# Side-chain substitutions in a minibinder against a short-chain dehydrogenase

The target is a bacterial short-chain dehydrogenase.

Target sequence: MQKQLIAIVGAGSGVSAGVARKFGAEGFTVVLMARRAEALDERVAELKASGIQAHPLVADVTDPVSLAAAFATVEAEFGTPDVLHYNAGAITIGTPLEVSAAEVAGDFAVNVLGALECAHLVAPAMRERGSGTLLFTGGMLGVNPVASRVSAAIGKAGLRNLVFTLADELAADGITVGTVTIGGVVQAGTFFDPDAIAGSFWDLHTGAETGEVQFVES

Starting binder: MKEEKHELTEREIKQLRALIREFGGDEELIKEFFALIAKQEDLTSFRNYKDAFEDFLEKNDYYGLYNQ

All the structures and changes in binding described here come from computation, and none has been measured.

## 1. R11Y

R11Y makes the modelled interaction much weaker. In the starting binder, Arg11 of helix 1 forms a salt bridge with target Glu103 and a hydrogen bond to the backbone of target Glu98. Tyrosine has no positive charge to offer these partners, which probably explains the loss, although the mutant cannot be placed reliably enough to read its contacts. The starting sequence remains the working design.

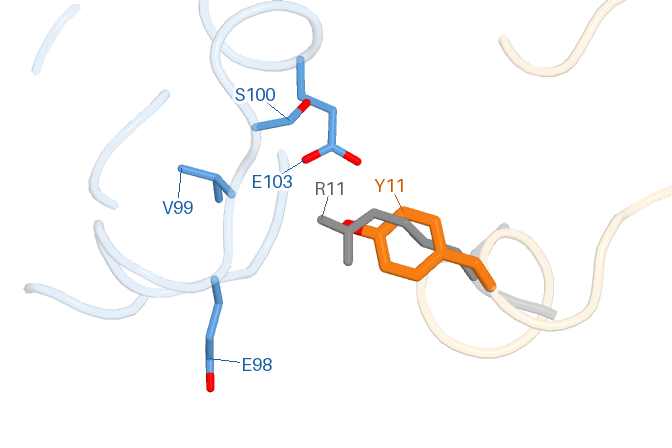
R11Y is overlaid on the earlier pose, with the old side chain gray, the new one orange, and target Glu98, Val99, Ser100 and Glu103 blue. Only one of the repeated predictions is pictured each time, with dashes for its possible hydrogen bonds; a bond that most other predictions lack is treated as absent in the text.

## 2. A52K

With A52K, the modelled interaction is essentially unchanged. Ala52, in the binder's helix 3, only grazes target Arg36, and the lysine finds no lasting partner. A side chain so little involved can apparently gain both length and charge at little cost. The substitution is not kept.

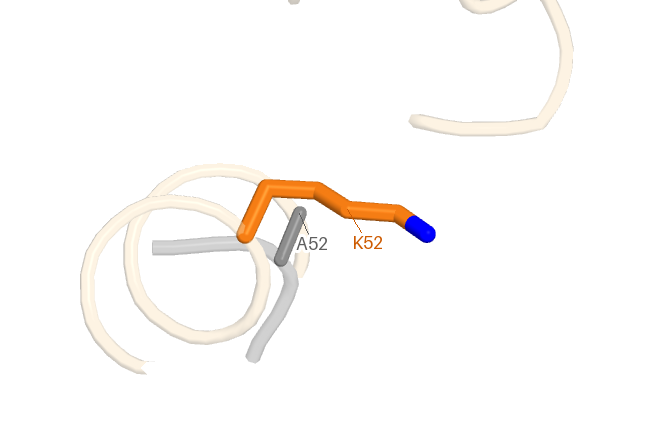
A52K is shown with no target residue near enough to draw.

## 3. K50Y and Y63N

Together, K50Y and Y63N leave the modelled interaction about as strong as before. In helix 3, binder Lys50 donates a hydrogen bond to the backbone of target Ile91, whereas tyrosine only brushes that area. In the binder's C-terminal loop, Tyr63 lies against target Ser13, Gly14, Val186 and Gln187. The smaller asparagine keeps the Gly14 contact and hydrogen-bonds to Ser13.

Meanwhile, binder Glu54 gains salt bridges with target Arg35 and Arg36, so gains may offset losses. Neither substitution is carried forward.

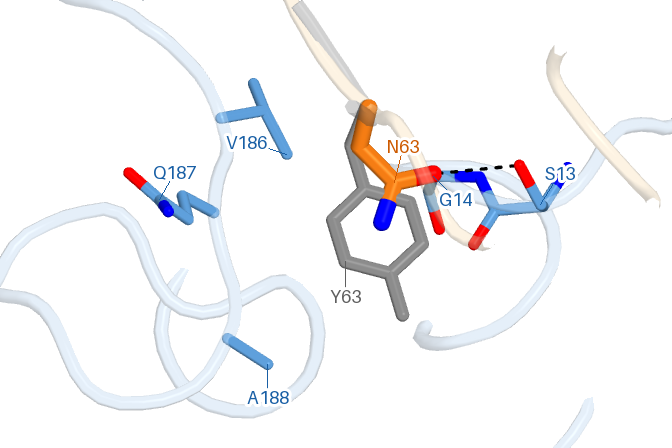
Y63N is shown beside target Ser13, Gly14, Val186, Gln187 and Ala188.

## 4. E22V and F23M

The modelled interaction gets stronger with E22V and F23M, both in helix 1. Binder Glu22 rests against target Ile93 and Arg149 and forms a salt bridge with the latter. Valine gives up the charge pair but still touches both residues, and its nonpolar surface may suit Ile93 better. Binder Met23 just reaches target Val185, where phenylalanine had no stable contact.

The binder's loop also adjusts: Asn67 gains a hydrogen bond to the backbone of target Gly138, while Gly64 loses its backbone bond with target Val186. The credit cannot be divided between the substitutions, and both enter the working design.

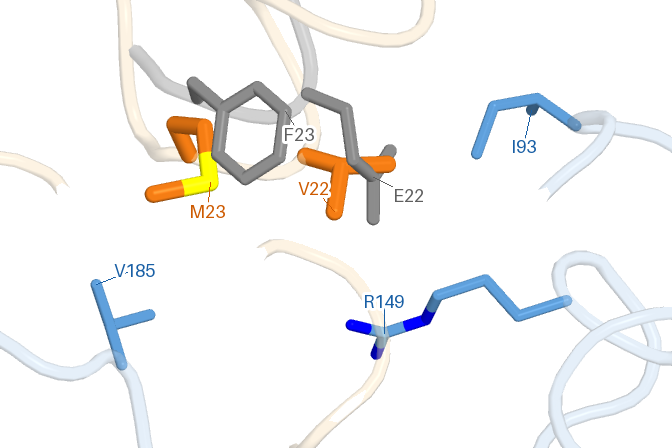
E22V and F23M are shown with target Ile93, Arg149 and Val185.

## 5. R47Y and Y63D

Combining R47Y with Y63D weakens the modelled interaction. Binder Arg47, in helix 3, forms a salt bridge with target Asp60 while lying against the like-charged target Arg35. Binder Tyr63 covers a patch formed by target Ser13, Gly14, Val186, Gln187 and Pro194.

The mutant's placement is uncertain, so its contacts are unknown. Swapping a broad ring for a small charged group on an uncharged patch could be costly, but the tyrosine at 47 could also be responsible. Both are dropped.

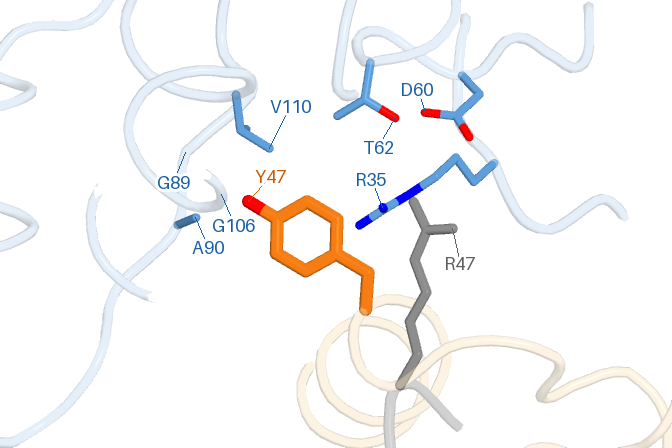
R47Y is shown among target residues including Arg35, Asp60 and Thr62.

## 6. R47Q and D61N

R47Q with D61N gives a stronger modelled interaction. Binder Gln47 still lies against target Arg35, but without placing two positive charges side by side. That relief may outweigh the lost salt bridge with target Asp60. In the binder's loop, residue 61 makes the same backbone hydrogen bond to target Gln187 as either aspartate or asparagine. The visible change is at 47, but neither substitution is tested alone. The working design takes both.

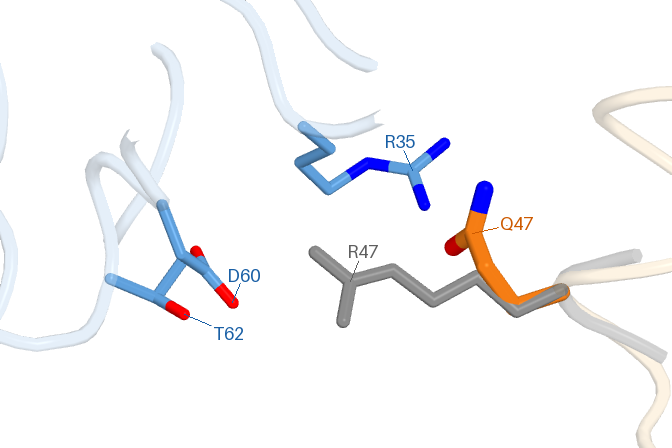
R47Q is shown with target Arg35, Asp60 and Thr62.

## 7. F53L

On its own, F53L strengthens the modelled interaction. Neither phenylalanine nor leucine at this helix 3 position makes sustained contact with the target, so the contacts do not explain the gain. An effect on the binder's internal packing is one possibility. Leu53 joins the working design.

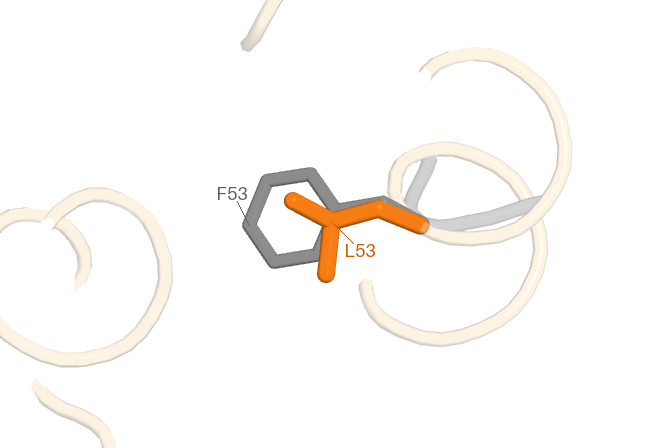
F53L is shown with no target residue within drawing distance.

## 8. E58H and N67V

The modelled interaction holds roughly steady with E58H and N67V. In helix 3, binder His58 preserves glutamate's contact and hydrogen bond with target Ser13 but loses its salt bridge with target Arg43. In the loop, binder residue 67 moves from target Asn87 to target Ile182.

Binder Asn61 gains contacts with target Gln187 and Ala188, while binder Tyr63 loses touch with Gln187. These trades may cancel out, and the working design stays as it is.

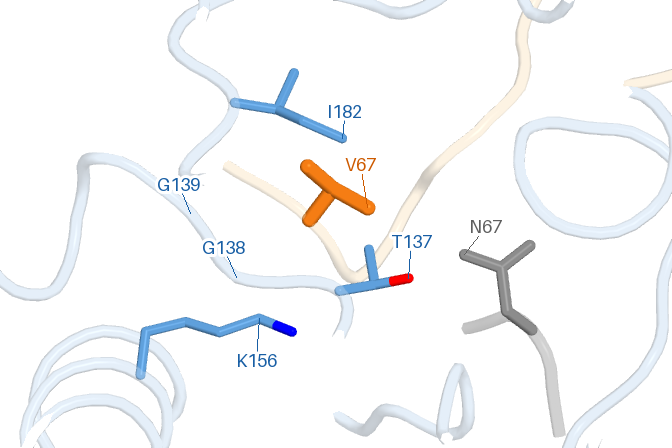
N67V is shown near target Thr137, Gly138, Lys156 and Ile182, with the old binder overlaid on the new pose.

## 9. Q15M

A weaker modelled interaction follows from Q15M. Binder Gln15, in helix 1, sits against target Thr92 and Ile93 and hydrogen-bonds to the Ile93 backbone. Methionine touches the same residues but has no amide to make that bond. Backbone groups in a loop often need an outside partner, so the lost bond is the likely cause. Gln15 is retained.

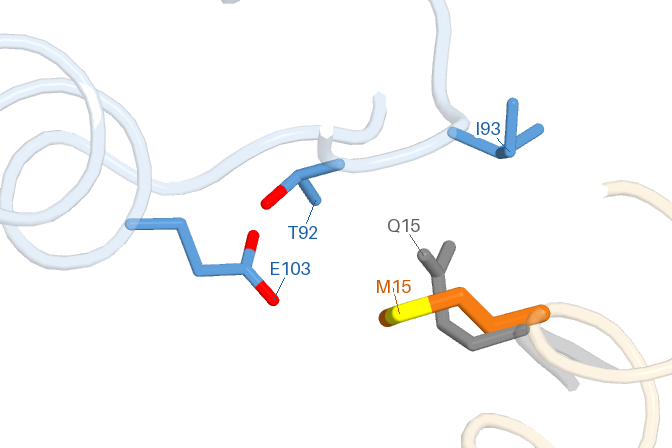
Q15M is shown beside target Thr92, Ile93 and Glu103.

## 10. D51L and E58D

When D51L and E58D are made together in helix 3, the modelled interaction gets weaker. Binder Asp51 forms a salt bridge with target Arg35 and leans on target Arg36, whereas leucine only skims them. Binder Gln47 also loses its contact with Arg35.

Binder Asp58 fits less closely against target Ser13 than glutamate does, but keeps the hydrogen bond to it and the salt bridge with target Arg43. The missing charge at 51 is therefore the likelier cause, though the pair cannot prove it. Neither substitution is adopted.

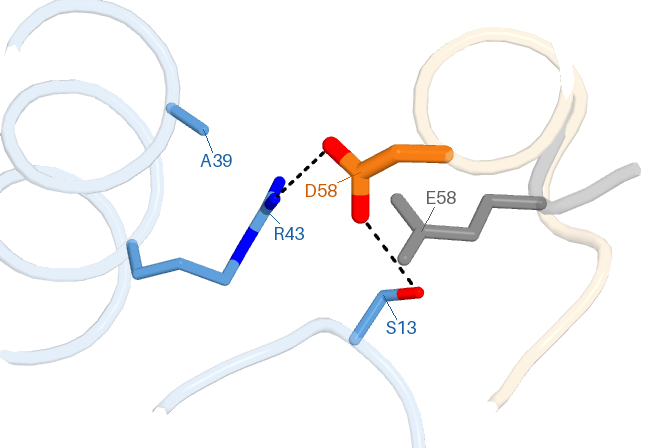
E58D is shown with target Ser13, Ala39 and Arg43.

## 11. E58S

E58S makes the modelled interaction stronger. Serine gives up glutamate's salt bridge with target Arg43 and its hydrogen bond to target Ser13, which it now scarcely reaches. However, binder Asn61 settles against target Gln187 and Ala188 and hydrogen-bonds to the Ala188 backbone.

A small residue at 58 may help the following loop to seat. The same Asn61 contacts appear in mutant 8 without a net gain, so either they are only part of the explanation or other changes offset them there. Ser58 becomes part of the working design.

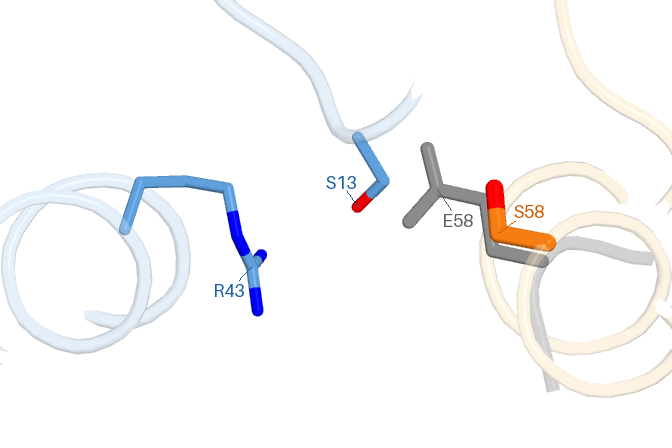
E58S is shown next to target Ser13 and Arg43.

## 12. D55K

With D55K, the modelled interaction weakens. Binder Asp55, in helix 3, forms a salt bridge with target Arg36, and lysine makes no consistent contact in its place. Reversing the charge removes an attraction to this basic loop, which plausibly accounts for the result. The working design keeps Asp55.

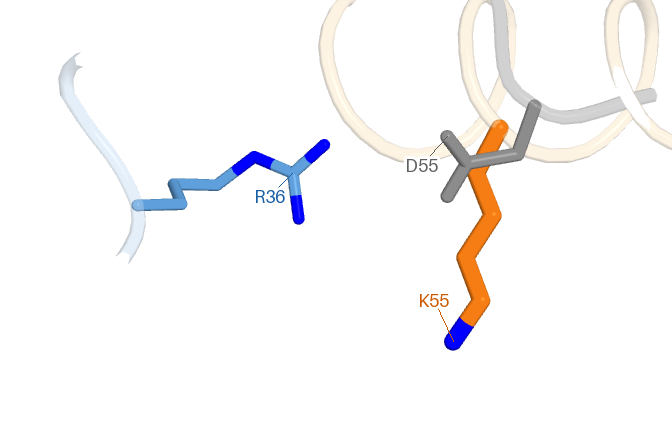
D55K is shown with target Arg36.

## 13. E54G and N61Y

The mutant carrying E54G and N61Y has a much weaker modelled interaction. Glycine removes the salt bridge between binder Glu54 and target Arg36, and its flexibility may also destabilize helix 3. Binder Tyr61 keeps the backbone hydrogen bond to target Gln187, but loses asparagine's close fit against Gln187 and Ala188 and its bond to the Ala188 backbone.

Farther away, binder Val22 parts from target Arg149, and binder Tyr66 loses its backbone bond with target Gly89. Either substitution could be responsible, and both are discarded.

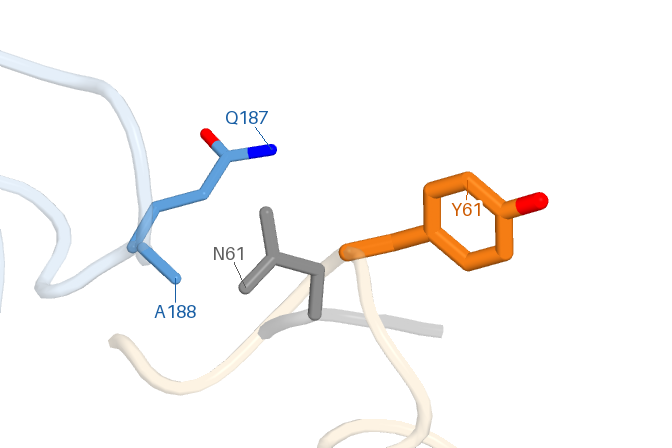
N61Y is shown beside target Gln187 and Ala188.

## 14. N67T

N67T leaves the modelled interaction weaker. In the working design, loop residue Asn67 now nestles against target Gly10 and Ala11 and hydrogen-bonds to the Ala11 backbone. Threonine keeps the Gly10 contact, loses Ala11, and takes over the backbone bond to target Gly89 from binder Tyr66. Binder Gln68 also loses its backbone bond with target Asn87 and its contact with target Thr137.

The cost seems to come from rearranging the binder's tail. The similarly branched valine is tolerated in mutant 8, but alongside another substitution and with the tail seated differently. Asn67 stays.

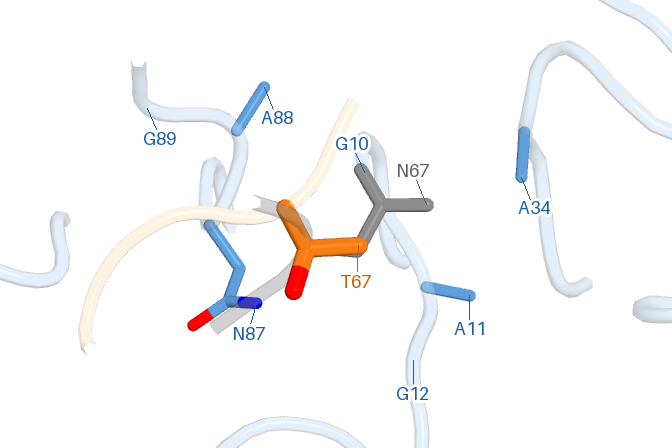
N67T is shown among target residues including Gly10, Ala11, Asn87 and Gly89.

## 15. D55W

The modelled interaction becomes far weaker with D55W. Like lysine, tryptophan forfeits the salt bridge with target Arg36 and finds no stable partner. In addition, binder Asn61 and Tyr62 no longer lie against target Gln187, and binder Tyr63 loses its backbone bond with target Val186.

This disturbance of the loop may explain why the bulky ring costs more than a charge reversal, despite a new salt bridge from binder Lys59 to target Glu42. The mutant is set aside.

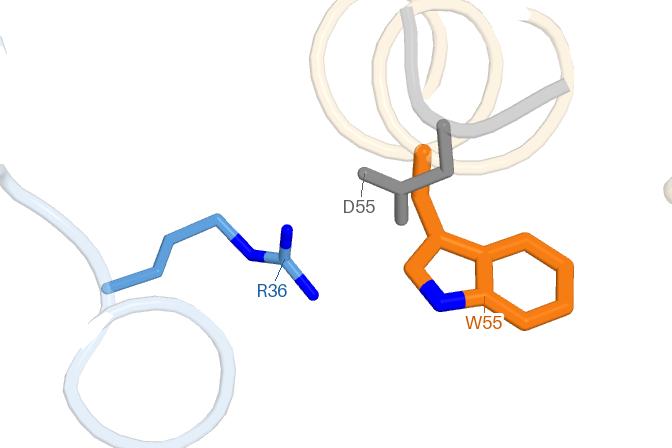
D55W is shown near target Arg36.

## 16. M23V and D55N

Pairing M23V with D55N yields a weaker modelled interaction. Binder residue 23 stays in marginal contact with target Val185. Asparagine at 55 has nearly the shape of aspartate but no charge, and the salt bridge with target Arg36 disappears. The binder shifts on the target, with its Tyr66 gaining contacts at target Gly89 and Ile91 and its Asn61 leaving target Ala188.

M23V may contribute, but every replacement of Asp55 is consistent with a need for negative charge there. Neither substitution is kept.

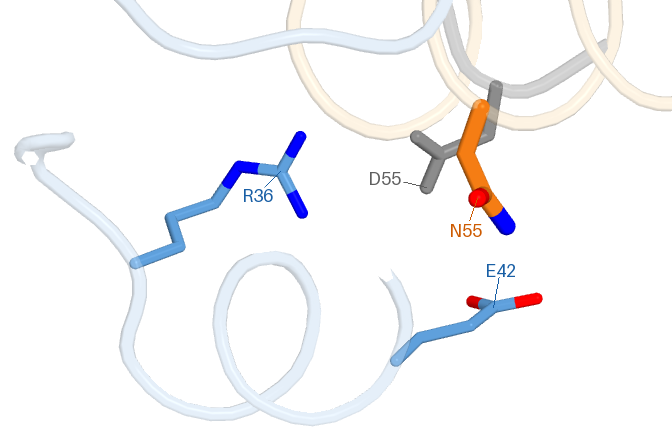
D55N is shown with target Arg36 and Glu42.

## 17. Y62H and Y66R

Y62H and Y66R, both in the binder's loop, greatly weaken the modelled interaction. Binder Tyr62 rests on target Gln187, a contact that the smaller histidine does not sustain. Binder Arg66 preserves the backbone bond with target Gly89 but brings a positive charge close to target Arg35. Lost packing and repulsion may both matter, and their shares cannot be separated. Both tyrosines stay in the working design.

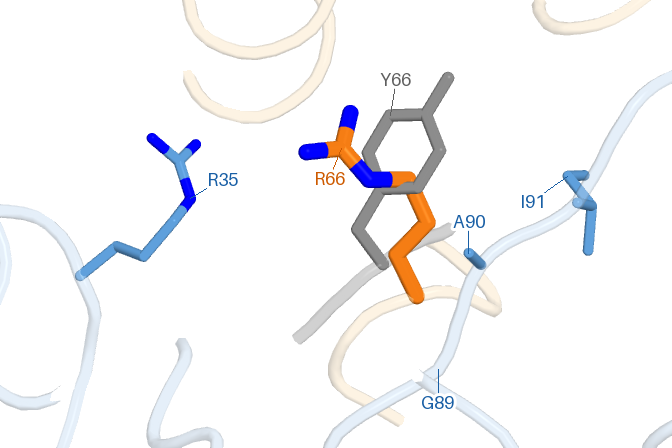
Y66R is shown beside target Arg35, Gly89, Ala90 and Ile91.

## 18. Q15F

Q15F produces a much weaker modelled interaction. Phenylalanine touches target Thr92 and Ile93 but, like methionine, cannot replace glutamine's hydrogen bond to the Ile93 backbone. Binder Val22 also loses contact with Ile93, and binder Asn61 loses its bond to target Ala188. The rigid ring may thus add a poor fit to the cost of the missing bond. Gln15 is again retained.

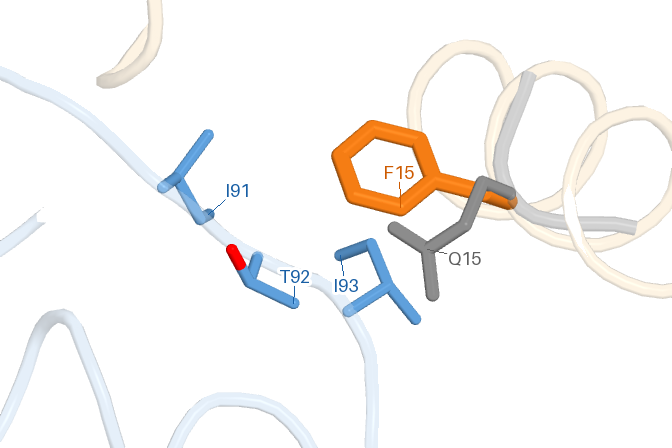
Q15F is shown with target Ile91, Thr92 and Ile93.

## The resulting design

The best design is mutant 11, which carries E22V, F23M, R47Q, F53L, E58S and D61N. Its modelled interaction is much stronger than that of the starting binder, and its interface is predicted with confidence.

Final binder: MKEEKHELTEREIKQLRALIRVMGGDEELIKEFFALIAKQEDLTSFQNYKDALEDFLSKNNYYGLYNQ

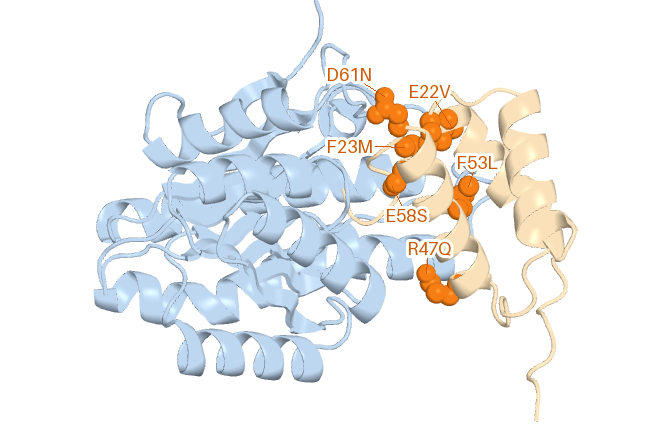
The whole final complex is shown with the target pale blue, the binder pale orange, and side chains that differ from the start as orange spheres.

## What this target wants from a binder

On helix 1, the predictions favor a positive Arg11 opposite target Glu103 and an amide at 15 that can bond to the backbone of target Ile93. Nonpolar Ala18, Leu19 and Val22 of the binder gather around that same isoleucine. The aromatic replacements at 11 and 15 fare very poorly.

On helix 3, they favor acidic side chains at 51, 54 and 55 facing target Arg35 and Arg36, with the clearest evidence at 55. Neutral Gln47, small Ser58 and Leu53, which makes no lasting target contact, complete the preferred helix. Salt bridges are not all equally valuable, since those at 22, 47 and 58 are lost in mutants predicted to bind better.

In the C-terminal loop, the favored binder has Asn61 and tyrosines at 62 and 63 around target Gln187, although Asn63 is tolerated in one pair. Its Tyr66, Asn67 and Gln68 hydrogen-bond to the target backbone. Overall, the predictions argue against placing positive charge close to target Arg35 and Arg36, removing the acids that face them, or replacing the amides that bond to the target's backbone.